Designing a minibinder against a heavy metal-binding domain

The starting design is a helical binder of 88 residues, set against a heavy metal-binding domain-containing protein from Eubacterium ventriosum.

Target: MIKTTTDSVEGRPIKEYLGIVSGTDIYLVGGVFGGGLSNQENLYNNATKKAMSLLEAKAAKKGANAIVGISVNVTSPGNANNIIVVITGTAVRIKDLDDTEEDALPEL

Starting design: NSPKQRLSNILELMLIKLAKIRALFIKLVVEKGNGETQRALHKIVSLLKRAQVADDKEAAKLIEEITKLLLKYGSMLDPNFEEKARNQ

Co-folded model of the target and the binder:
């Protein structure tokens, strides 16, 4: 699954738009829920990894081979001791690489 | 946009909004929650996790249940909770 923050993948035109996909996760800074205190960098990395994994799973279920327009938003709603990671993107089908064997015939 | 794709997109946007509203509720539970609201939070966390991987029919039902729980217990802890949730 190709993932990009750009609207397209160079050299592989979009063939189909499959819809919005997202992934979210949350962690507590010093809170009781979700476990005790831990390394904040590890909490952020784990939340981002989970949110991205969910995003990919949703795109794959739609038949996508790429996700374009990926945006990562990290917020702390209210004056909260929790951080939410929201990752959004557009699930698409782009031109398959196995078609490049046919398109690699340069006798154009 | 097919009707199926439009529904799927709407549900996805609702899941994002509910995750943000849950974050507001977590703050309230940490600051002034009790055993009842802590149990409600654990249920909401479980339901939202299920809704993220459910098909559209199940996700819609779970979204409705999560919304009811958040409004009920969030309003118990903050009389302005519904307004704050609407602004997410």
């Amino acid at each position: 699954m190709i993932k990009t923050t750009t609207d397209s993948v160079e050299g592989r035109p979009i063939k189909e738009y499959l819809g919005i996909v997202s992934g979210t996760d949350i962690y507590l800074v010093g809170g009781v829920f979700g476990g005790g205190l831990s390394n904040q960098e590890n909490l952020y990395n784990n939340a981002t990894k989970k949110a991205m994994s969910l995003l990919e799973a949703k795109a794959a279920k739609k038949g996508a081979n790429a996700i374009v327009g990926i945006s990562v938003n990290v917020t702390s709603p209210g004056n909260a001791n929790n951080i939410i990671v929201v990752i959004t993107g557009t699930a698409v089908r782009i031109k398959d690489l196995d078609d490049t064997e046919e398109d690699a015939l340069p006798e154009l | 946009n097919s009707p199926k794709q439009r529904l799927s997109n709407i549900l996805e946007l609702m899941l994002i909004k509910l995750a943000k509203i849950r974050a507001l509720f977590i703050k309230l539970v940490v600051e002034k929650g009790n055993g009842e609201t802590q149990r409600a939070l654990h249920k909401i966390v479980s339901l939202l996790k299920r809704a993220q991987v459910a098909d559209d029919k199940e996700a819609a039902k779970l979204i409705e249940e999560i919304t009811k729980l958040l409004l009920k217990y969030g309003s118990m802890l903050d009389p302005n909770f519904e307004e704050k949730a609407r602004n997410q």

The binder's first helix lies along the target's strands, running from target Y17 past I20, S22 and T24 to the loop around P77. Its second helix reaches L54 and K58 on a target helix. Every effect described here is judged from a computed model of the complex, so neither structures nor outcomes are measured. Mutations are always in the binder, and each design is built on and compared with the best so far, the current lead.

1. What happens with L to I at position 24, where the first-helix leucine rests on target P77? The design is predicted to bind better and becomes the current lead. I24 touches both P77 and G78, and binder K27 gains a hydrogen bond to the backbone of target N79. Branching closer to the backbone probably suits this loop.

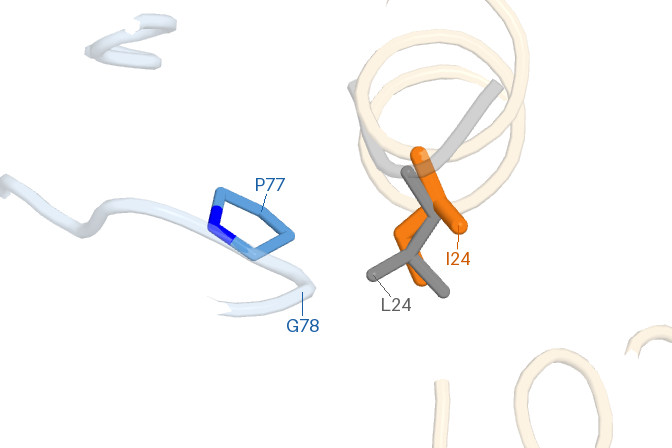
L to I at position 24 beside target P77 and G78, with the old side chain gray, the new one orange and target residues blue. Throughout, dashed lines are the polar contacts of just the one model drawn; the text counts only contacts that most of the models share.

2. Can L to M at position 13 take over the first-helix leucine's contact with target I20? This design is expected to be a much weaker binder, and the lead stands. The model finds no reliable placement for it. Methionine is also hydrophobic, but its flexible, unbranched chain may fit I20 less snugly.

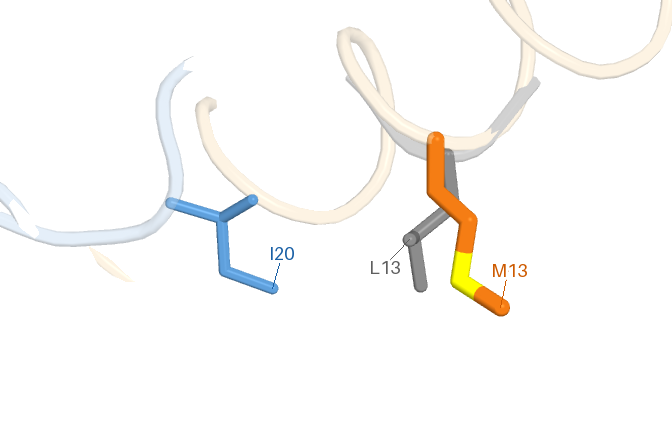
L to M at position 13, overlaid on the earlier pose near target I20.

3. What about L to I at position 13, Q to W at 52 and V to I at 53? L13 touches target I20. In the second helix, Q52 contacts target L54 and hydrogen-bonds to K58, while the V53 backbone bonds to target K61. Predicted binding is far worse, so all are dropped. The docking is uncertain. Position 13 may need leucine's shape, or tryptophan may crowd the target helix, but the causes cannot be separated.

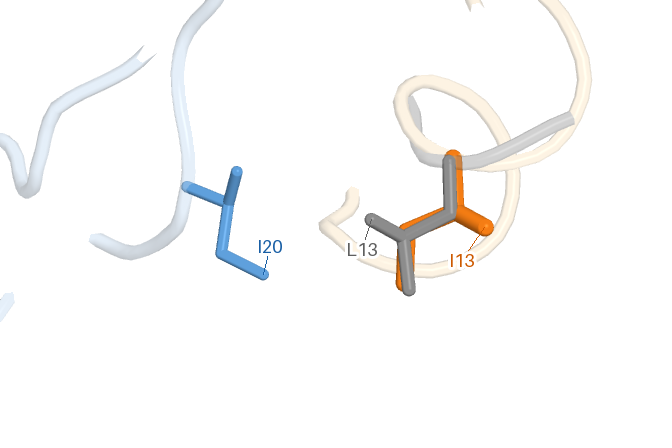
L to I at position 13, superimposed on the earlier pose with target I20.

4. Does L to F at position 7 matter, when this first-helix leucine has no lasting contact with the target? The design is predicted to bind much worse and is set aside. No dependable pose emerges. Interface contacts do not explain this, though the ring might disturb the binder's own packing.

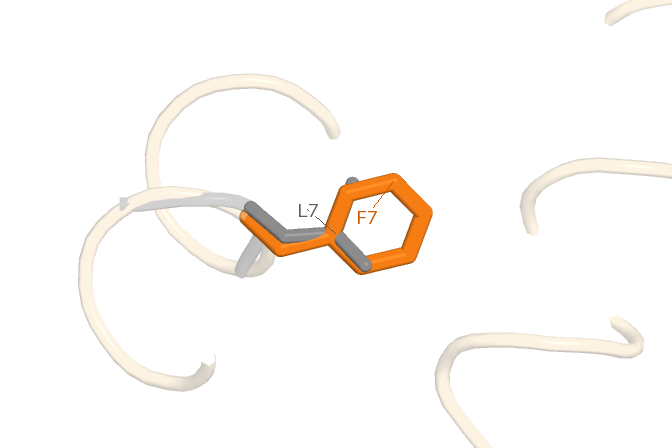
L to F at position 7 on the earlier pose, with no target residue near enough to draw.

5. How does V to T at position 30 fare, at a first-helix site with no steady hold on the target? A much weaker binder is expected, and the lead is unchanged. T30 does touch target A80, with a hydroxyl where valine has a methyl, but that contact does not account for the decline.

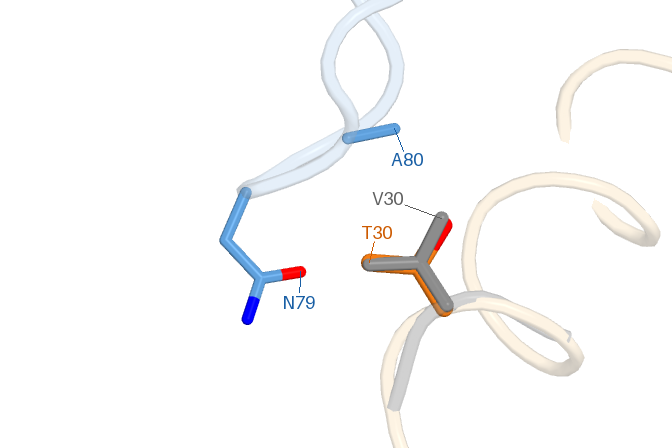
V to T at position 30 near target N79 and A80, with the old binder overlaid on the new pose.

6. What follows from Q to E at position 5, K to S at 27 and A to K at 59? Q5 hydrogen-bonds to the backbone of target Y17, and K27 bonds to the backbone of target G78 and N79 while touching A80. A59, in the third helix, makes no regular contact. The combination is predicted to bind far worse and is not kept. Its position on the target is unresolved. Glutamate lacks glutamine's hydrogen-bond donor, which could matter, but no single mutation can be blamed.

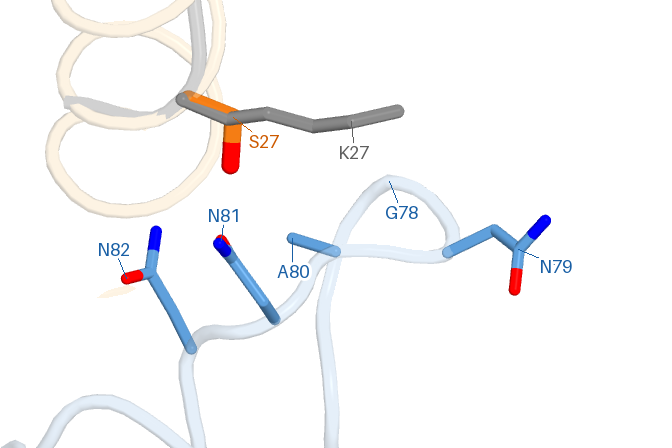
K to S at position 27 on the earlier pose, beside target residues G78 through N82.

7. What does A in place of L at position 15 do, where the first-helix leucine only grazes target K58? Binding is predicted to be much worse, so leucine stays. The model cannot place this variant with confidence. So faint a contact explains little, and L15 may instead support the binder's fold.

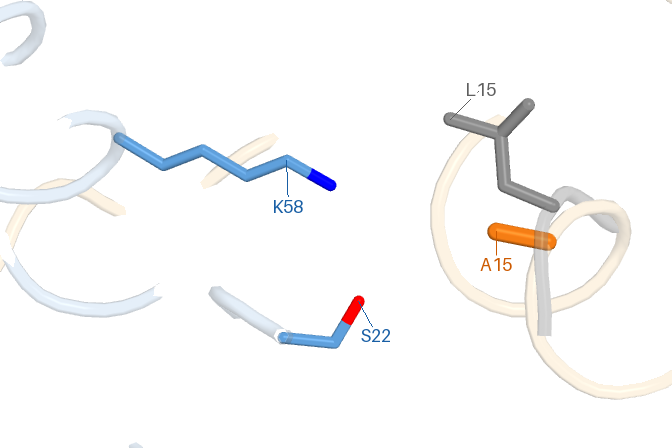
L to A at position 15, overlaid on the earlier pose near target S22 and K58.

8. How about I to M at position 24, where isoleucine lies against target P77 and G78? The design is expected to be a far weaker binder, and I24 remains. No convincing complex forms in the model. Both branched residues tried here fare better, suggesting that the loop favors a compact shape over a long, flexible one.

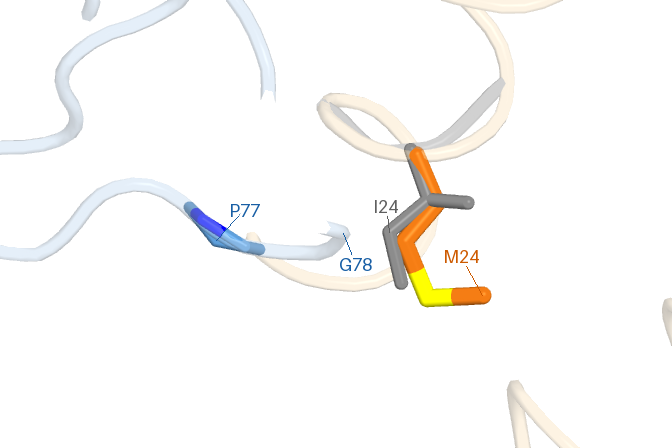
I to M at position 24, shown on the earlier pose with target P77 and G78.

9. What comes of S to T at position 8, E to D at 12 and L to I at 15? S8 hydrogen-bonds to target K62, and L15 brushes K58. E12 lies against target I20, V21, S22 and K58, hydrogen-bonding to the side chain and backbone of S22 and forming a salt bridge with K58. These conservative swaps are predicted to bind far worse together and are discarded. The pose is uncertain. Aspartate may be too short to bridge S22 and K58, although the other mutations could contribute.

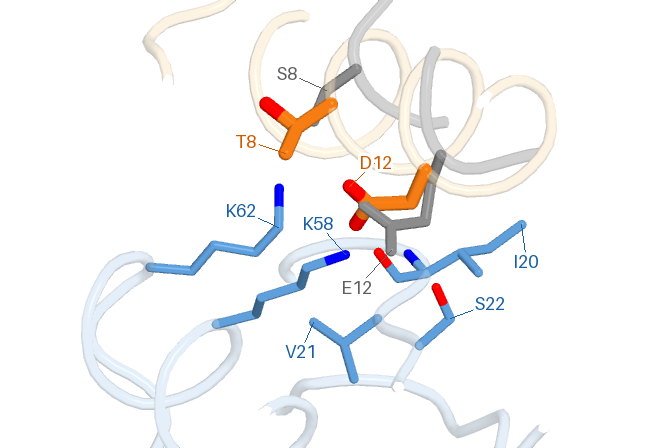
E to D at position 12 and S to T at 8 on the earlier pose, with target I20, V21, S22, K58 and K62.

10. Where does N to Y at position 9 lead, given that the asparagine touches target I20 and hydrogen-bonds to its backbone? The prediction is for much worse binding, and N9 is retained. No trustworthy pose is found. A small amide can bond to an exposed strand backbone where a bulky ring probably cannot fit.

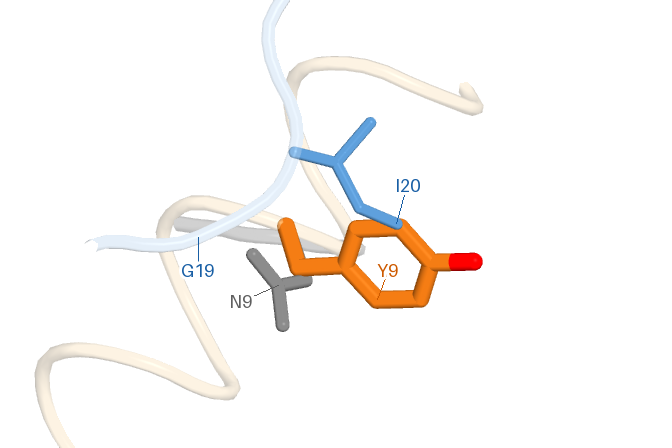
N to Y at position 9, superimposed on the earlier pose near target G19 and I20.

11. What is the effect of E to V at position 12, R to A at 22 and D to N at 55? E12 links target S22 and K58, R22 skims target I26, and D55, in a binder loop, skims target K61. The design is expected to be a weaker binder, and the lead holds. V12 touches only target I20, while A22 and N55 have no steady partners. The binder shifts, gaining contacts with target L18, T88 and L28 but losing some with P77, N79 and N82. Losing glutamate's polar bonds is a plausible cause, though it is not isolated.

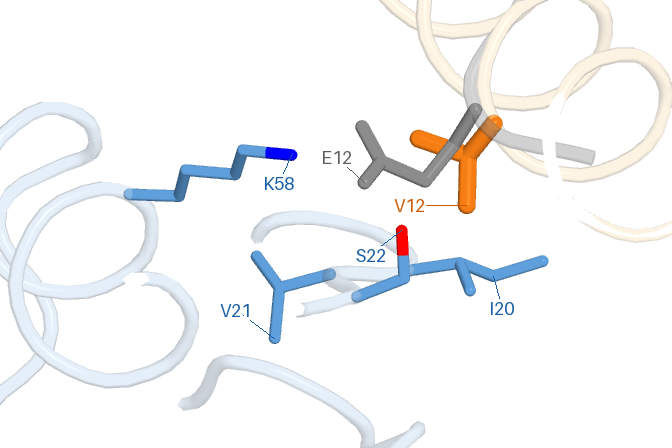
E to V at position 12 with target I20, V21, S22 and K58.

12. And Q to K at position 5, E to K at 12 and K to L at 20? Q5 bonds to the backbone of target Y17, E12 pairs with target K58, and K20 rests on target P77. This set is predicted to bind much worse and goes no further. Its placement is unreliable. K12 would put a positive charge beside target K58, which may repel it, but the other mutations cloud the explanation.

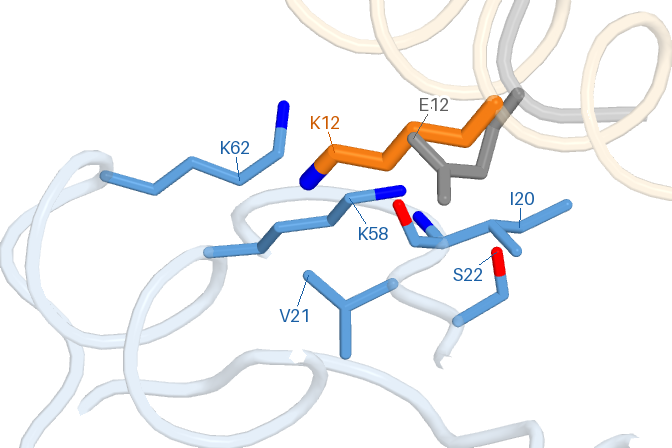
E to K at position 12 on the earlier pose, with target I20, V21, S22, K58 and K62.

13. How do K to S at position 27, V to T at 30 and L to F at 48 work together? K27 holds the target loop from G78 to A80, while V30 and the second helix's L48 have no steady target partners. The design is expected to be a stronger binder and becomes the current lead with all three mutations. S27 keeps the A80 contact and hydrogen-bonds to target N81, and binder Q52 now leans on target K58. Neither T30 nor F48 makes a lasting contact. Serine may suit the loop, but credit cannot be assigned. S27 and T30 each appeared in a design predicted to bind far worse, so context seems to matter.

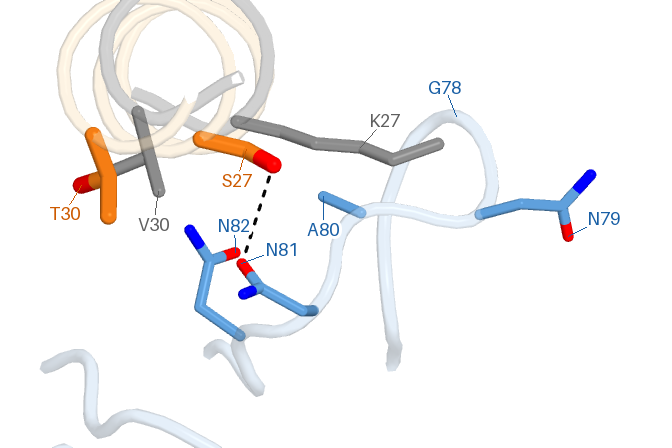
K to S at position 27 and V to T at 30 beside target residues G78 through N82.

14. What does R to I at position 22 bring, at a first-helix site with no consistent target contact in this lead? The design is predicted to bind better and takes over as the current lead. I22 sits against target I26, and the pose shifts. Binder I26 now meets target L28 and P77, binder I16 trades target V86 for T88, and some packing on target G19 and S22 is lost. Replacing a charged side chain with a hydrophobic one probably helps bury the patch around target I26.

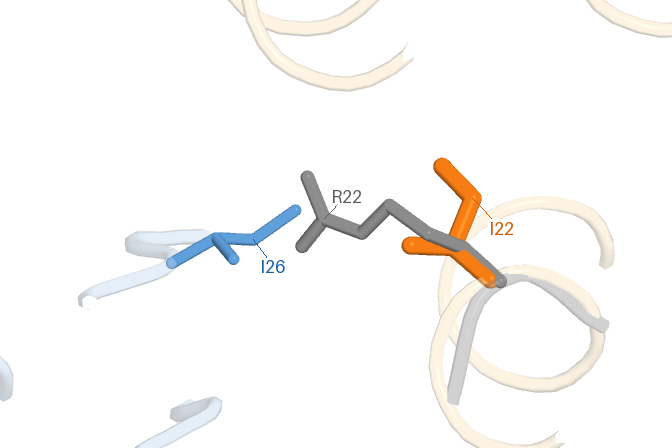
R to I at position 22 beside target I26, with the old binder overlaid on the new pose.

15. Does T to S at position 30 make a difference, now that the threonine touches target G78? Predicted binding is about the same, and the lead keeps T30. Serine touches G78 too, so threonine's extra methyl appears to add little.

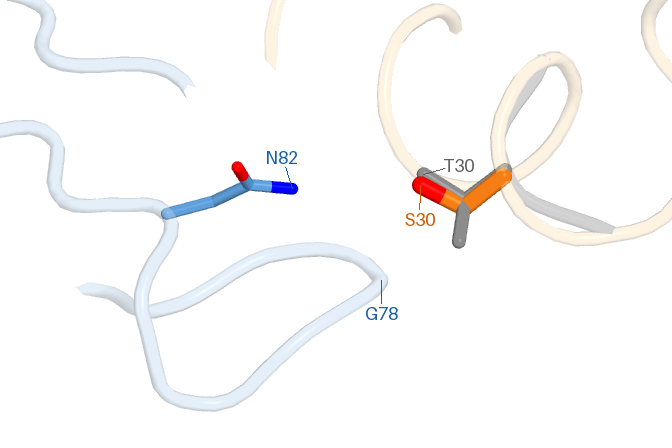
T to S at position 30 near target G78 and N82.

16. What happens with V to P at position 45, where the second-helix valine contacts target I26? The design is predicted to bind about as well, and V45 stays. P45 still touches target I26, but binder K49 loses its salt bridge with target D25 and its packing on I26. Proline often disrupts helices, and the contacts do not explain why it is tolerated here.

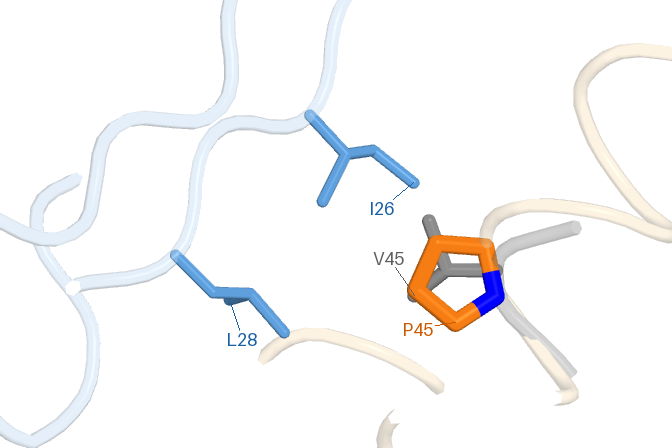
V to P at position 45 near target I26 and L28.

The best design is that of paragraph 14, carrying I22, I24, S27, T30 and F48. It has a confidently modelled interface and is predicted to bind far better than the start.

Final design: NSPKQRLSNILELMLIKLAKIIAIFISLVTEKGNGETQRALHKIVSLFKRAQVADDKEAAKLIEEITKLLLKYGSMLDPNFEEKARNQ

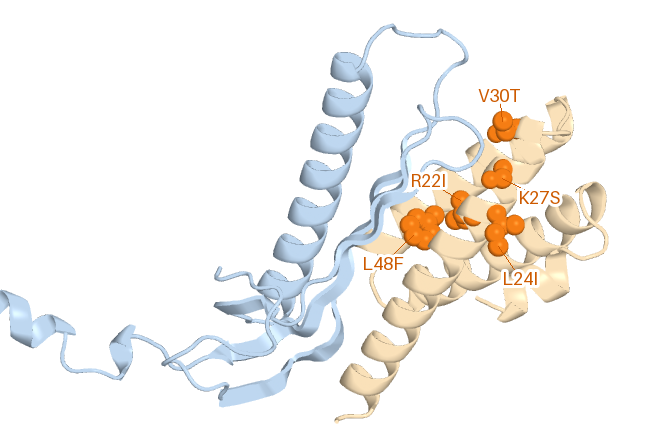
The final complex, with the target pale blue, the binder pale orange and side chains that differ from the start as orange spheres.

What does this target want from a binder? Along its strands, the predictions favor polar side chains that can bond to backbone: Q5 at target Y17 and L18, N9 at I20, and E12 at S22. E12 also pairs with target K58, and S8 bonds to target K62. Hydrophobic L13 and I16 cover target I20, S22 and T88.

Farther along, the predictions favor hydrophobic cover for target T24, I26 and L28, supplied by binder I22, I26, L41, V45 and F48. Binder K49 pairs with target D25, and Q52 bonds to target T24 and K58. Near target P77 and G78, the favored design has isoleucine at 24 and small residues at 23, 27 and 30.

The predictions argue against methionine at 13 or 24, tyrosine at 9, phenylalanine at 7 and alanine at 15, even though positions 7 and 15 have little or no contact with the target. They also favor keeping E12, although every replacement for it came with other mutations.